# Side-chain changes in a minibinder for a probable inosine/xanthosine triphosphatase

The target, a probable inosine/xanthosine triphosphatase: MKIAIGSTNPTKVRAARNVLRKIYPRAEFIAREVSSGVPKQPHGDKQTRRGAVNRARRVREALRADLGVGLEAGIIETEYGMMTCAWVAIVDQSGRVGIGGSTNMLLPDEVAARLKAGDELGEAMDAFANIENVKHKMGAIGILTRGLSNRQRAYEQIVKLAVARFLWKDKYKK

The starting binder, 77 residues long: DEDLYLALYDYQYQYYLDNEDKGVDPEDLARRAVAYARSKGFRVDDVDEGLARGTRALLRAVEDDEENPEAAFREYF

In silico complex, binder last:
Amino acid sequence: MKIAIGSTNPTKVRAARNVLRKIYPRAEFIAREVSSGVPKQPHGDKQTRRGAVNRARRVREALRADLGVGLEAGIIETEYGMMTCAWVAIVDQSGRVGIGGSTNMLLPDEVAARLKAGDELGEAMDAFANIENVKHKMGAIGILTRGLSNRQRAYEQIVKLAVARFLWKDKYKK
Amino acid sequence: DEDLYLALYDYQYQYYLDNEDKGVDPEDLARRAVAYARSKGFRVDDVDEGLARGTRALLRAVEDDEENPEAAFREYF
């Protein structure tokens, strides 16, 4: 069994591998960068979810895999302020799609201001990390929760949600 | 040769992820990737300075959690 991951970012690749190996213990994993078909920093759940599904479909087709996995992060505006979001899609050979979404975390006002001014989240978090004298390679979740969580654990949770429909194939129509 | 490039890249990336907690020597990884490529029928020379630099760049990009570590390796091919 071959599982293709539509990103080469190590955090995303580890998250998909760590979860899916428990379900598909003989699977081979191949990570390949593919286009998301959405802006580099998606805005809103719809755009972020579309990016995840596009990556899953494109990488599955490109590698002729049994499953394709797409992981996409974005930002959303809410009545409480600017927040993160993230989506994972898993697509099989028949076109069935498993979807999971999570990781809505409120961002500090200064990070939100930089995002509204046109920065990407990574740039805004780099500036925040420099001011607060913390390691910026922890990512937004690791930095802002002071290590209570991290990007890899957050993606692992979403991969678990996305795979759920494949554990119950006959119970989902699409 | 794009197929050779991908064989070297895919092997090194997955090997690193499987062995990162034990430590990975870049020179040993590059030699393993050449051996792997040869086992797949590719004609490839012993590790040269370009591949050695590419392997170190790949590992640095993975350790730094870069968005696209593959791009770091491709710069040396």

The site on the target comprises a loop carrying Thr8 and Asn9, a helix presenting Pro10, Val13, Arg14 and Arg17, and a strand that includes Phe29 to Arg32. The binder's first helix lies across all three, while the loop between its third and fourth helices meets the region around target Asn9. All structures and binding effects here are computed rather than measured, and they may be mistaken.

Each variant is made from, and compared with, the baseline: the best design so far.

## Y9F

Does the Y9F variant bind the target more tightly than the starting design? Yes, it is predicted to bind far more tightly.

In the binder's first helix, Tyr9 only grazes target Thr8 and Ala31, whereas Phe9 rests against Thr8. Removing the hydroxyl may let the ring settle without burying a polar group, though several contacts elsewhere also shift. Y9F joins the baseline.

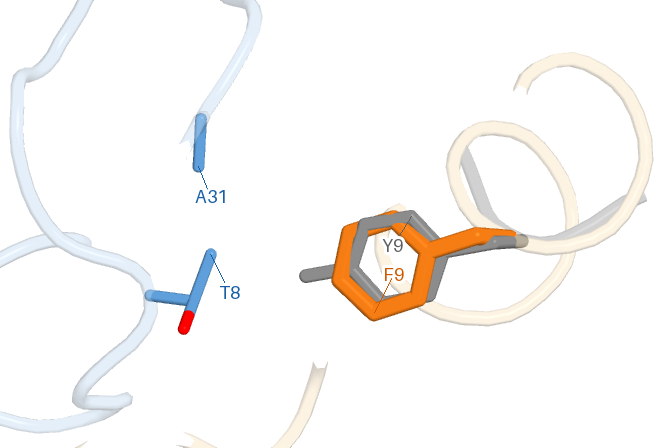
Y9F, with the old side chain in gray, the new one in orange, and target Thr8 and Ala31 in blue. The close-ups each come from a single predicted structure, whose polar contacts are dashed; the discussion ignores those that don't recur across predictions.

## D18P

Suppose you are deciding whether to order the D18P variant: does it bind better or worse than the baseline? Worse; predicted binding drops sharply.

Binder Asp18 forms a salt bridge with target Arg17. Proline still touches that arginine but cannot pair with its charge, and it may also distort the first helix. Asp18 stays.

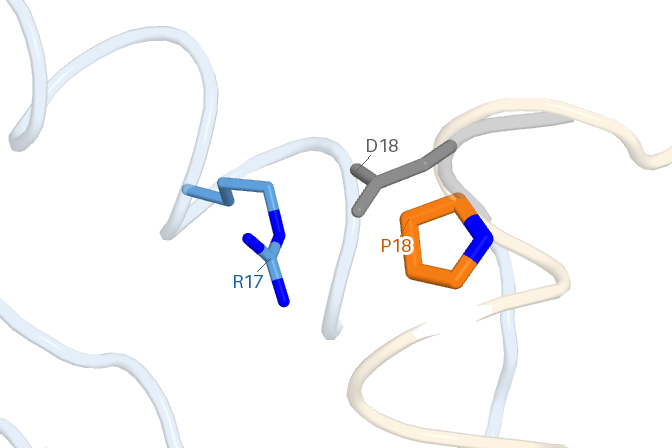
D18P beside target Arg17.

## P69T

Is P69T likely to harm binding? No, it is predicted to be neutral.

In the fourth helix, binder Pro69 leans on target Thr8. Threonine keeps that contact and adds hydrogen bonds to Thr8, while binder Asn68 loses its own. The new bonds may only repay the cost of taking polar groups out of water. Pro69 is retained.

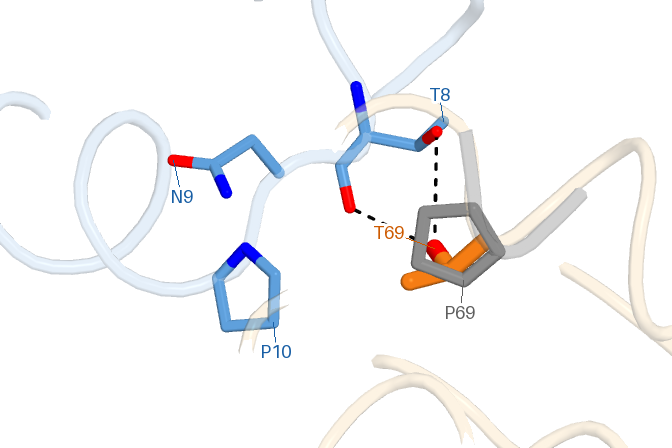
P69T with target Thr8, Asn9 and Pro10.

## L6Q

Is the L6Q variant going to bind the target worse? No, it is expected to bind about equally well.

Leucine and glutamine both lie against target Arg32 from the binder's first helix, which suggests that either medium-sized side chain can supply this contact. The baseline keeps Leu6.

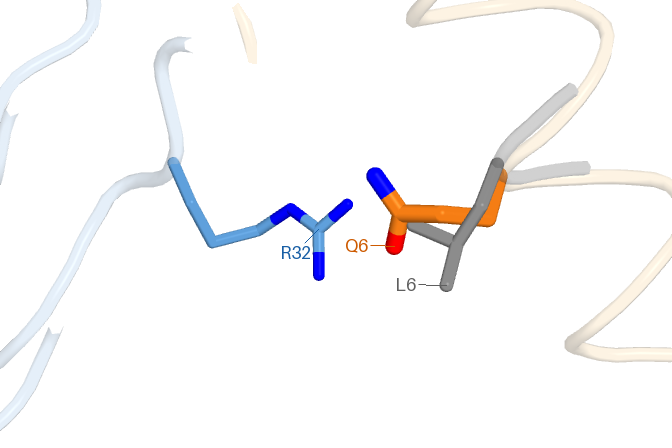
L6Q next to target Arg32.

## D10Q

Does the binder bind better with D10Q? No, predicted binding is about the same.

Asp10, in the binder's first helix, makes a salt bridge with target Arg32. Glutamine exchanges it for a hydrogen bond to the backbone of target Ala31, apparently an even trade. The change is not carried forward.

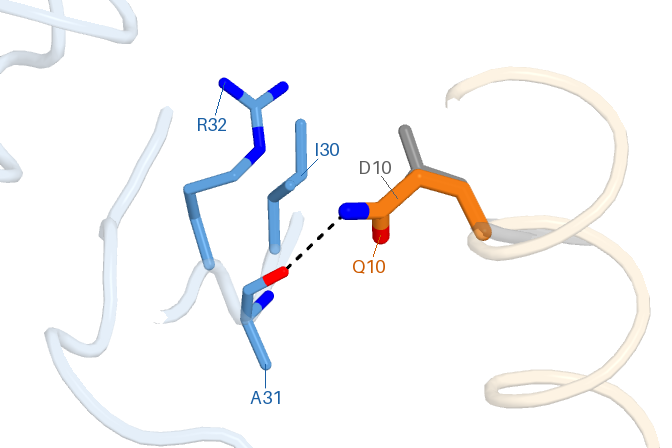
D10Q with target Ile30, Ala31 and Arg32.

## D10N and Y13F

Does the variant with D10N and Y13F bind more tightly than the baseline does? Yes, more tightly, according to the prediction.

Binder Asn10 gives up the salt bridge to target Arg32, which binder Glu2 takes over. It instead fits against target Ile30 and Ala31 and hydrogen-bonds to the Ala31 backbone. Binder Phe13 loses tyrosine's hydrogen bond to the target Thr8 backbone but adds Pro10 to its contacts with Thr8, Val13 and Ala31. Closer packing plausibly helps, though neither change can be credited alone. Both are kept.

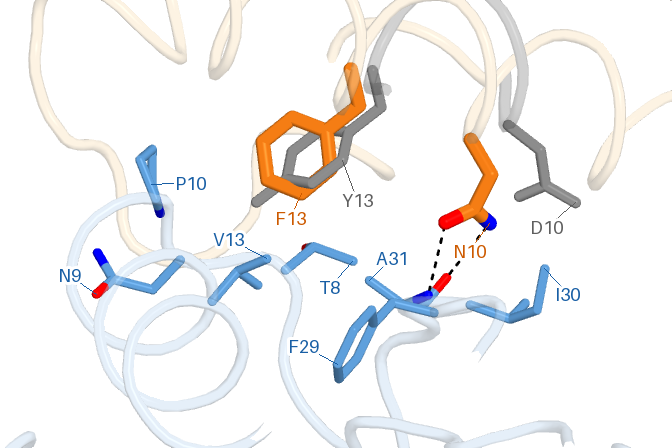
D10N and Y13F among target residues including Thr8, Pro10, Val13, Ile30 and Ala31.

## L6Y and N68S

With L6Y and N68S, does the binder hold the target more tightly than the baseline? No; computed binding is weaker.

Binder Tyr6 touches target Arg32 as leucine does. In the binder's loop, Asn68 hydrogen-bonds to target Thr8 and contacts Glu33, while the shorter serine hardly reaches Thr8. Either the lost loop contacts or the extra bulk at position 6 could be responsible. Both changes are dropped.

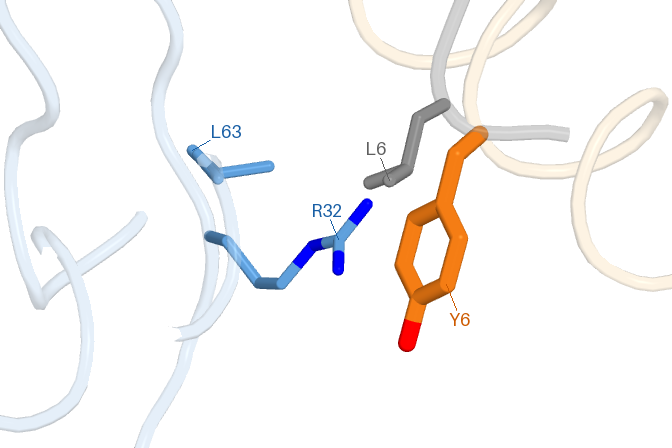
L6Y with target Arg32 and Leu63.

## D64N

If you ordered the D64N variant, should you expect better or worse binding? Neither; the prediction is about the same.

At this position in the binder's third helix, both side chains only brush target Lys137, so the charge seems to contribute little. Asp64 remains.

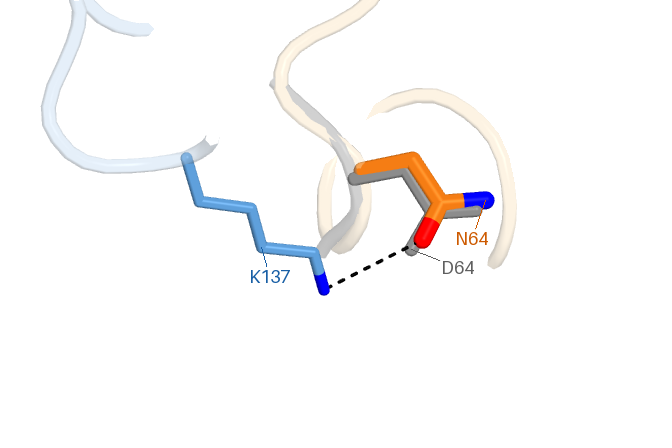
D64N near target Lys137.

## E2L and F13K

Are E2L and F13K together likely to harm binding? Yes, they are predicted to be very harmful.

Leu2, in the binder's first helix, loses glutamate's salt bridge to target Arg32. Binder Phe13 covers target Thr8, Pro10, Val13 and Ala31, but lysine keeps only Pro10, and the binder sits differently on the target. A charge on this largely nonpolar patch is a likely cause, although its effect is not isolated. Neither change is kept.

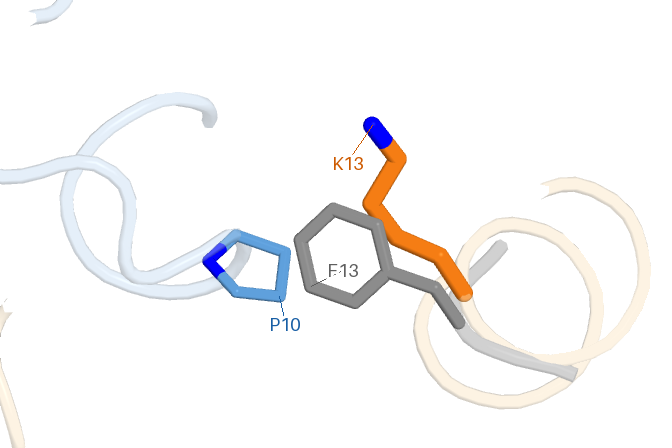
F13K near target Pro10, with the old binder laid onto the new pose.

## Y5R

Is the Y5R variant going to bind worse? No, it is predicted to bind better.

Tyr5, in the binder's first helix, makes only glancing contact with target Arg32, and Arg5 has no lasting contact with the target. Target Arg32 loses both its salt bridge with binder Glu2 and its unfavorable closeness to binder Arg74. These contacts do not clearly explain the gain. Y5R enters the baseline.

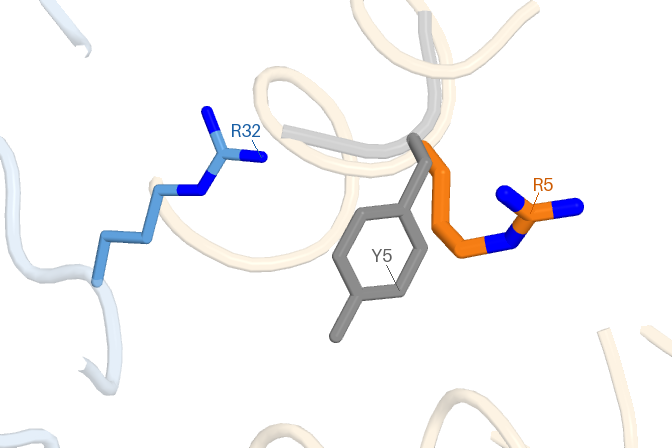
Y5R with target Arg32.

## F9L and N68F

Does the binder bind better with F9L and N68F? No, modelled binding is far worse.

Binder Leu9 scarcely reaches target Thr8, where the phenylalanine ring rests. Binder Phe68 has a backbone hydrogen bond to Thr8 but lacks asparagine's side-chain bond and its contact with target Glu33. Both changes may loosen the fit around Thr8, and both are set aside.

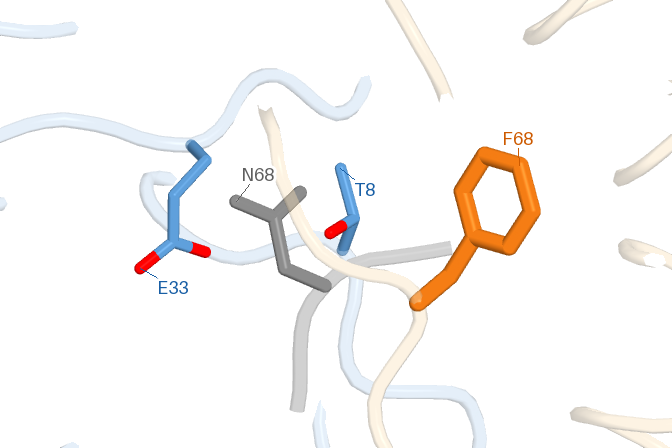
N68F with target Thr8 and Glu33.

## L6Y and N10L

Does the variant with L6Y and N10L bind more tightly than the baseline does? No, it is expected to bind much less tightly.

Binder Leu10 still touches target Ile30, but its side chain cannot make asparagine's hydrogen bond to the Ala31 backbone. Binder Tyr6 bonds to that backbone instead, while losing Leu6's contact with target Ile30. Since L6Y appears in two weaker variants, it may share the blame with N10L. The baseline stands.

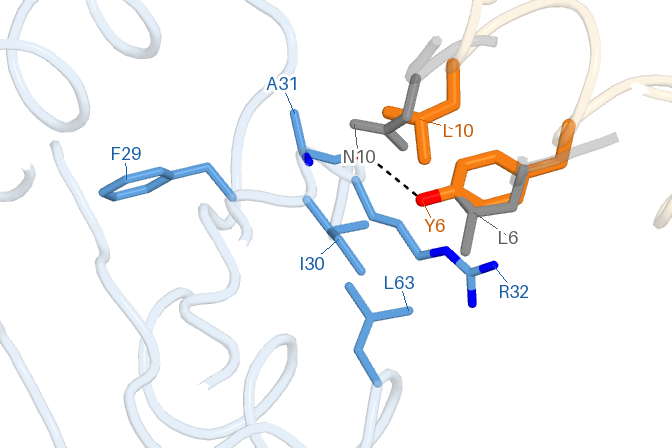
L6Y and N10L with target Phe29 through Arg32 and Leu63.

## F13L and E70Q

With F13L and E70Q, is the target bound more tightly than by the baseline? Yes, predicted binding is tighter.

Of phenylalanine's contacts, binder Leu13 retains only target Val13. In the fourth helix, binder Gln70 keeps glutamate's contact with target Thr8 and its hydrogen bond to the Glu33 backbone, but leaves Arg32. The contacts only thin out, so they do not account for the improvement or show which change brings it. Both go forward.

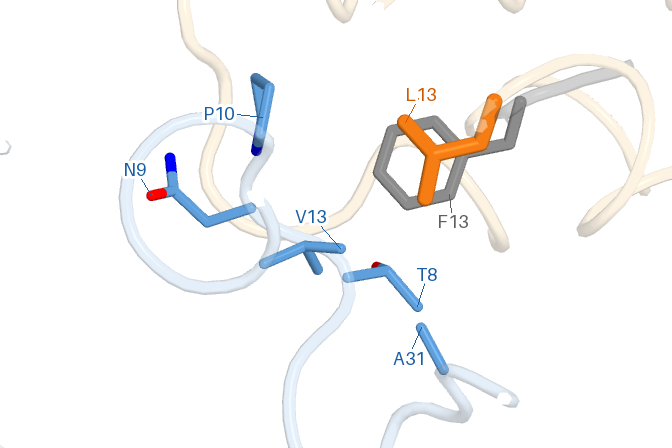
F13L with target Thr8, Asn9, Pro10, Val13 and Ala31.

## L17G and D18K

Before ordering the variant with L17G and D18K, would you expect it to bind better or worse? Worse; computed binding falls steeply.

In the first helix, binder Leu17 nestles against target Val13, Arg14 and Arg17, and glycine gives up all of this. Binder Lys18 replaces the salt bridge to target Arg17 with a nearby like charge. Lost packing, repulsion and a floppier helix could all contribute. Neither change is adopted.

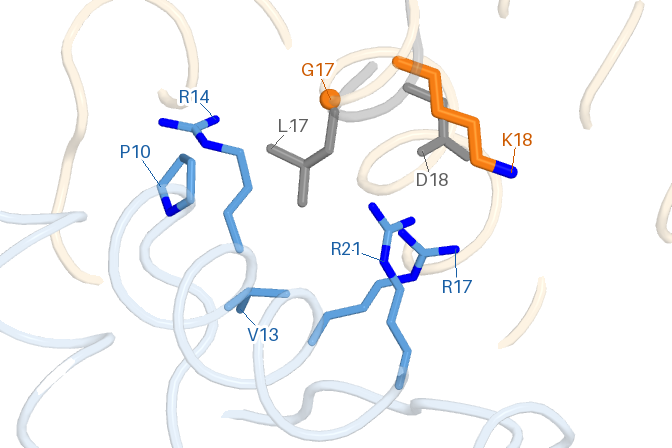
L17G and D18K with target Pro10, Val13, Arg14, Arg17 and Arg21.

## N68H

Is N68H likely to be harmful to binding? No, its predicted effect is neutral.

Binder His68 loses the hydrogen bond to target Thr8 but stays against Glu33 and hydrogen-bonds to it. Serine and phenylalanine both lose Glu33, hinting that this contact matters, though each comes with a second change. Asn68 stays.

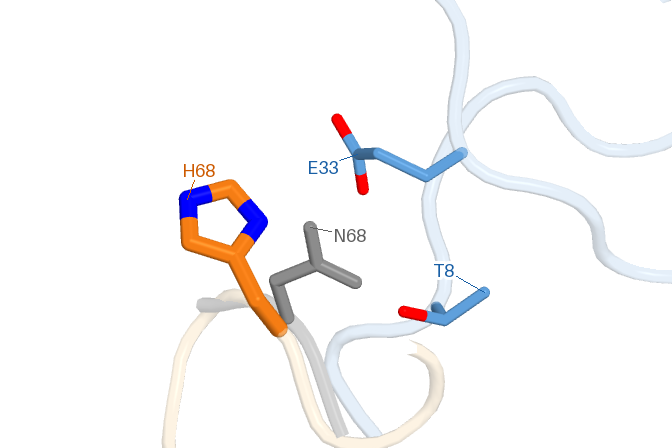
N68H with target Thr8 and Glu33.

## The final design and what the target wants

The best design is the variant that adds F13L and E70Q: DEDLRLALFNYQLQYYLDNEDKGVDPEDLARRAVAYARSKGFRVDDVDEGLARGTRALLRAVEDDEENPQAAFREYF

Relative to the start it carries Y5R, Y9F, D10N, Y13L and E70Q. It is predicted to bind far better, and its interface is modelled with confidence.

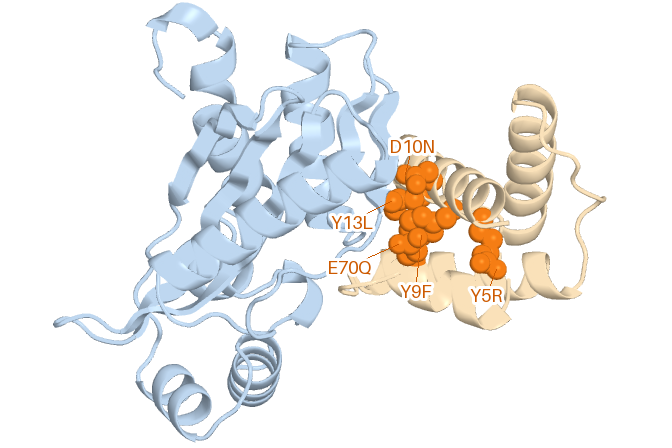
The final complex, with the target in pale blue, the binder in pale orange, and side chains that differ from the start as orange spheres.

Along the binder's first helix, the predictions favor nonpolar side chains at positions 9, 13 and 17: phenylalanine against target Thr8, the clearest single gain, and two leucines around target Val13. Beside the target's strand, they favor a medium-sized residue at binder position 6 and the amides Asn10 and Gln14, which bond to the backbone of target Ala31 and Phe29. Acidic binder residues Asp18 and Glu20 pair with target Arg17 and Arg14. Binder Arg5 is also favored, for no clear structural reason.

In the binder's loop and fourth helix, the favored design relies largely on polar side chains. Asp65 engages target Asn9, Thr11 and Arg151, although no variant tests it, and binder Asn68 and Gln70 span target Thr8 and Glu33.

The predictions argue against proline at binder position 18. On the less direct evidence of paired changes, they also disfavor lysine at 13 or 18, glycine at 17, leucine at 9 or 10, tyrosine at 6, and serine or phenylalanine at 68.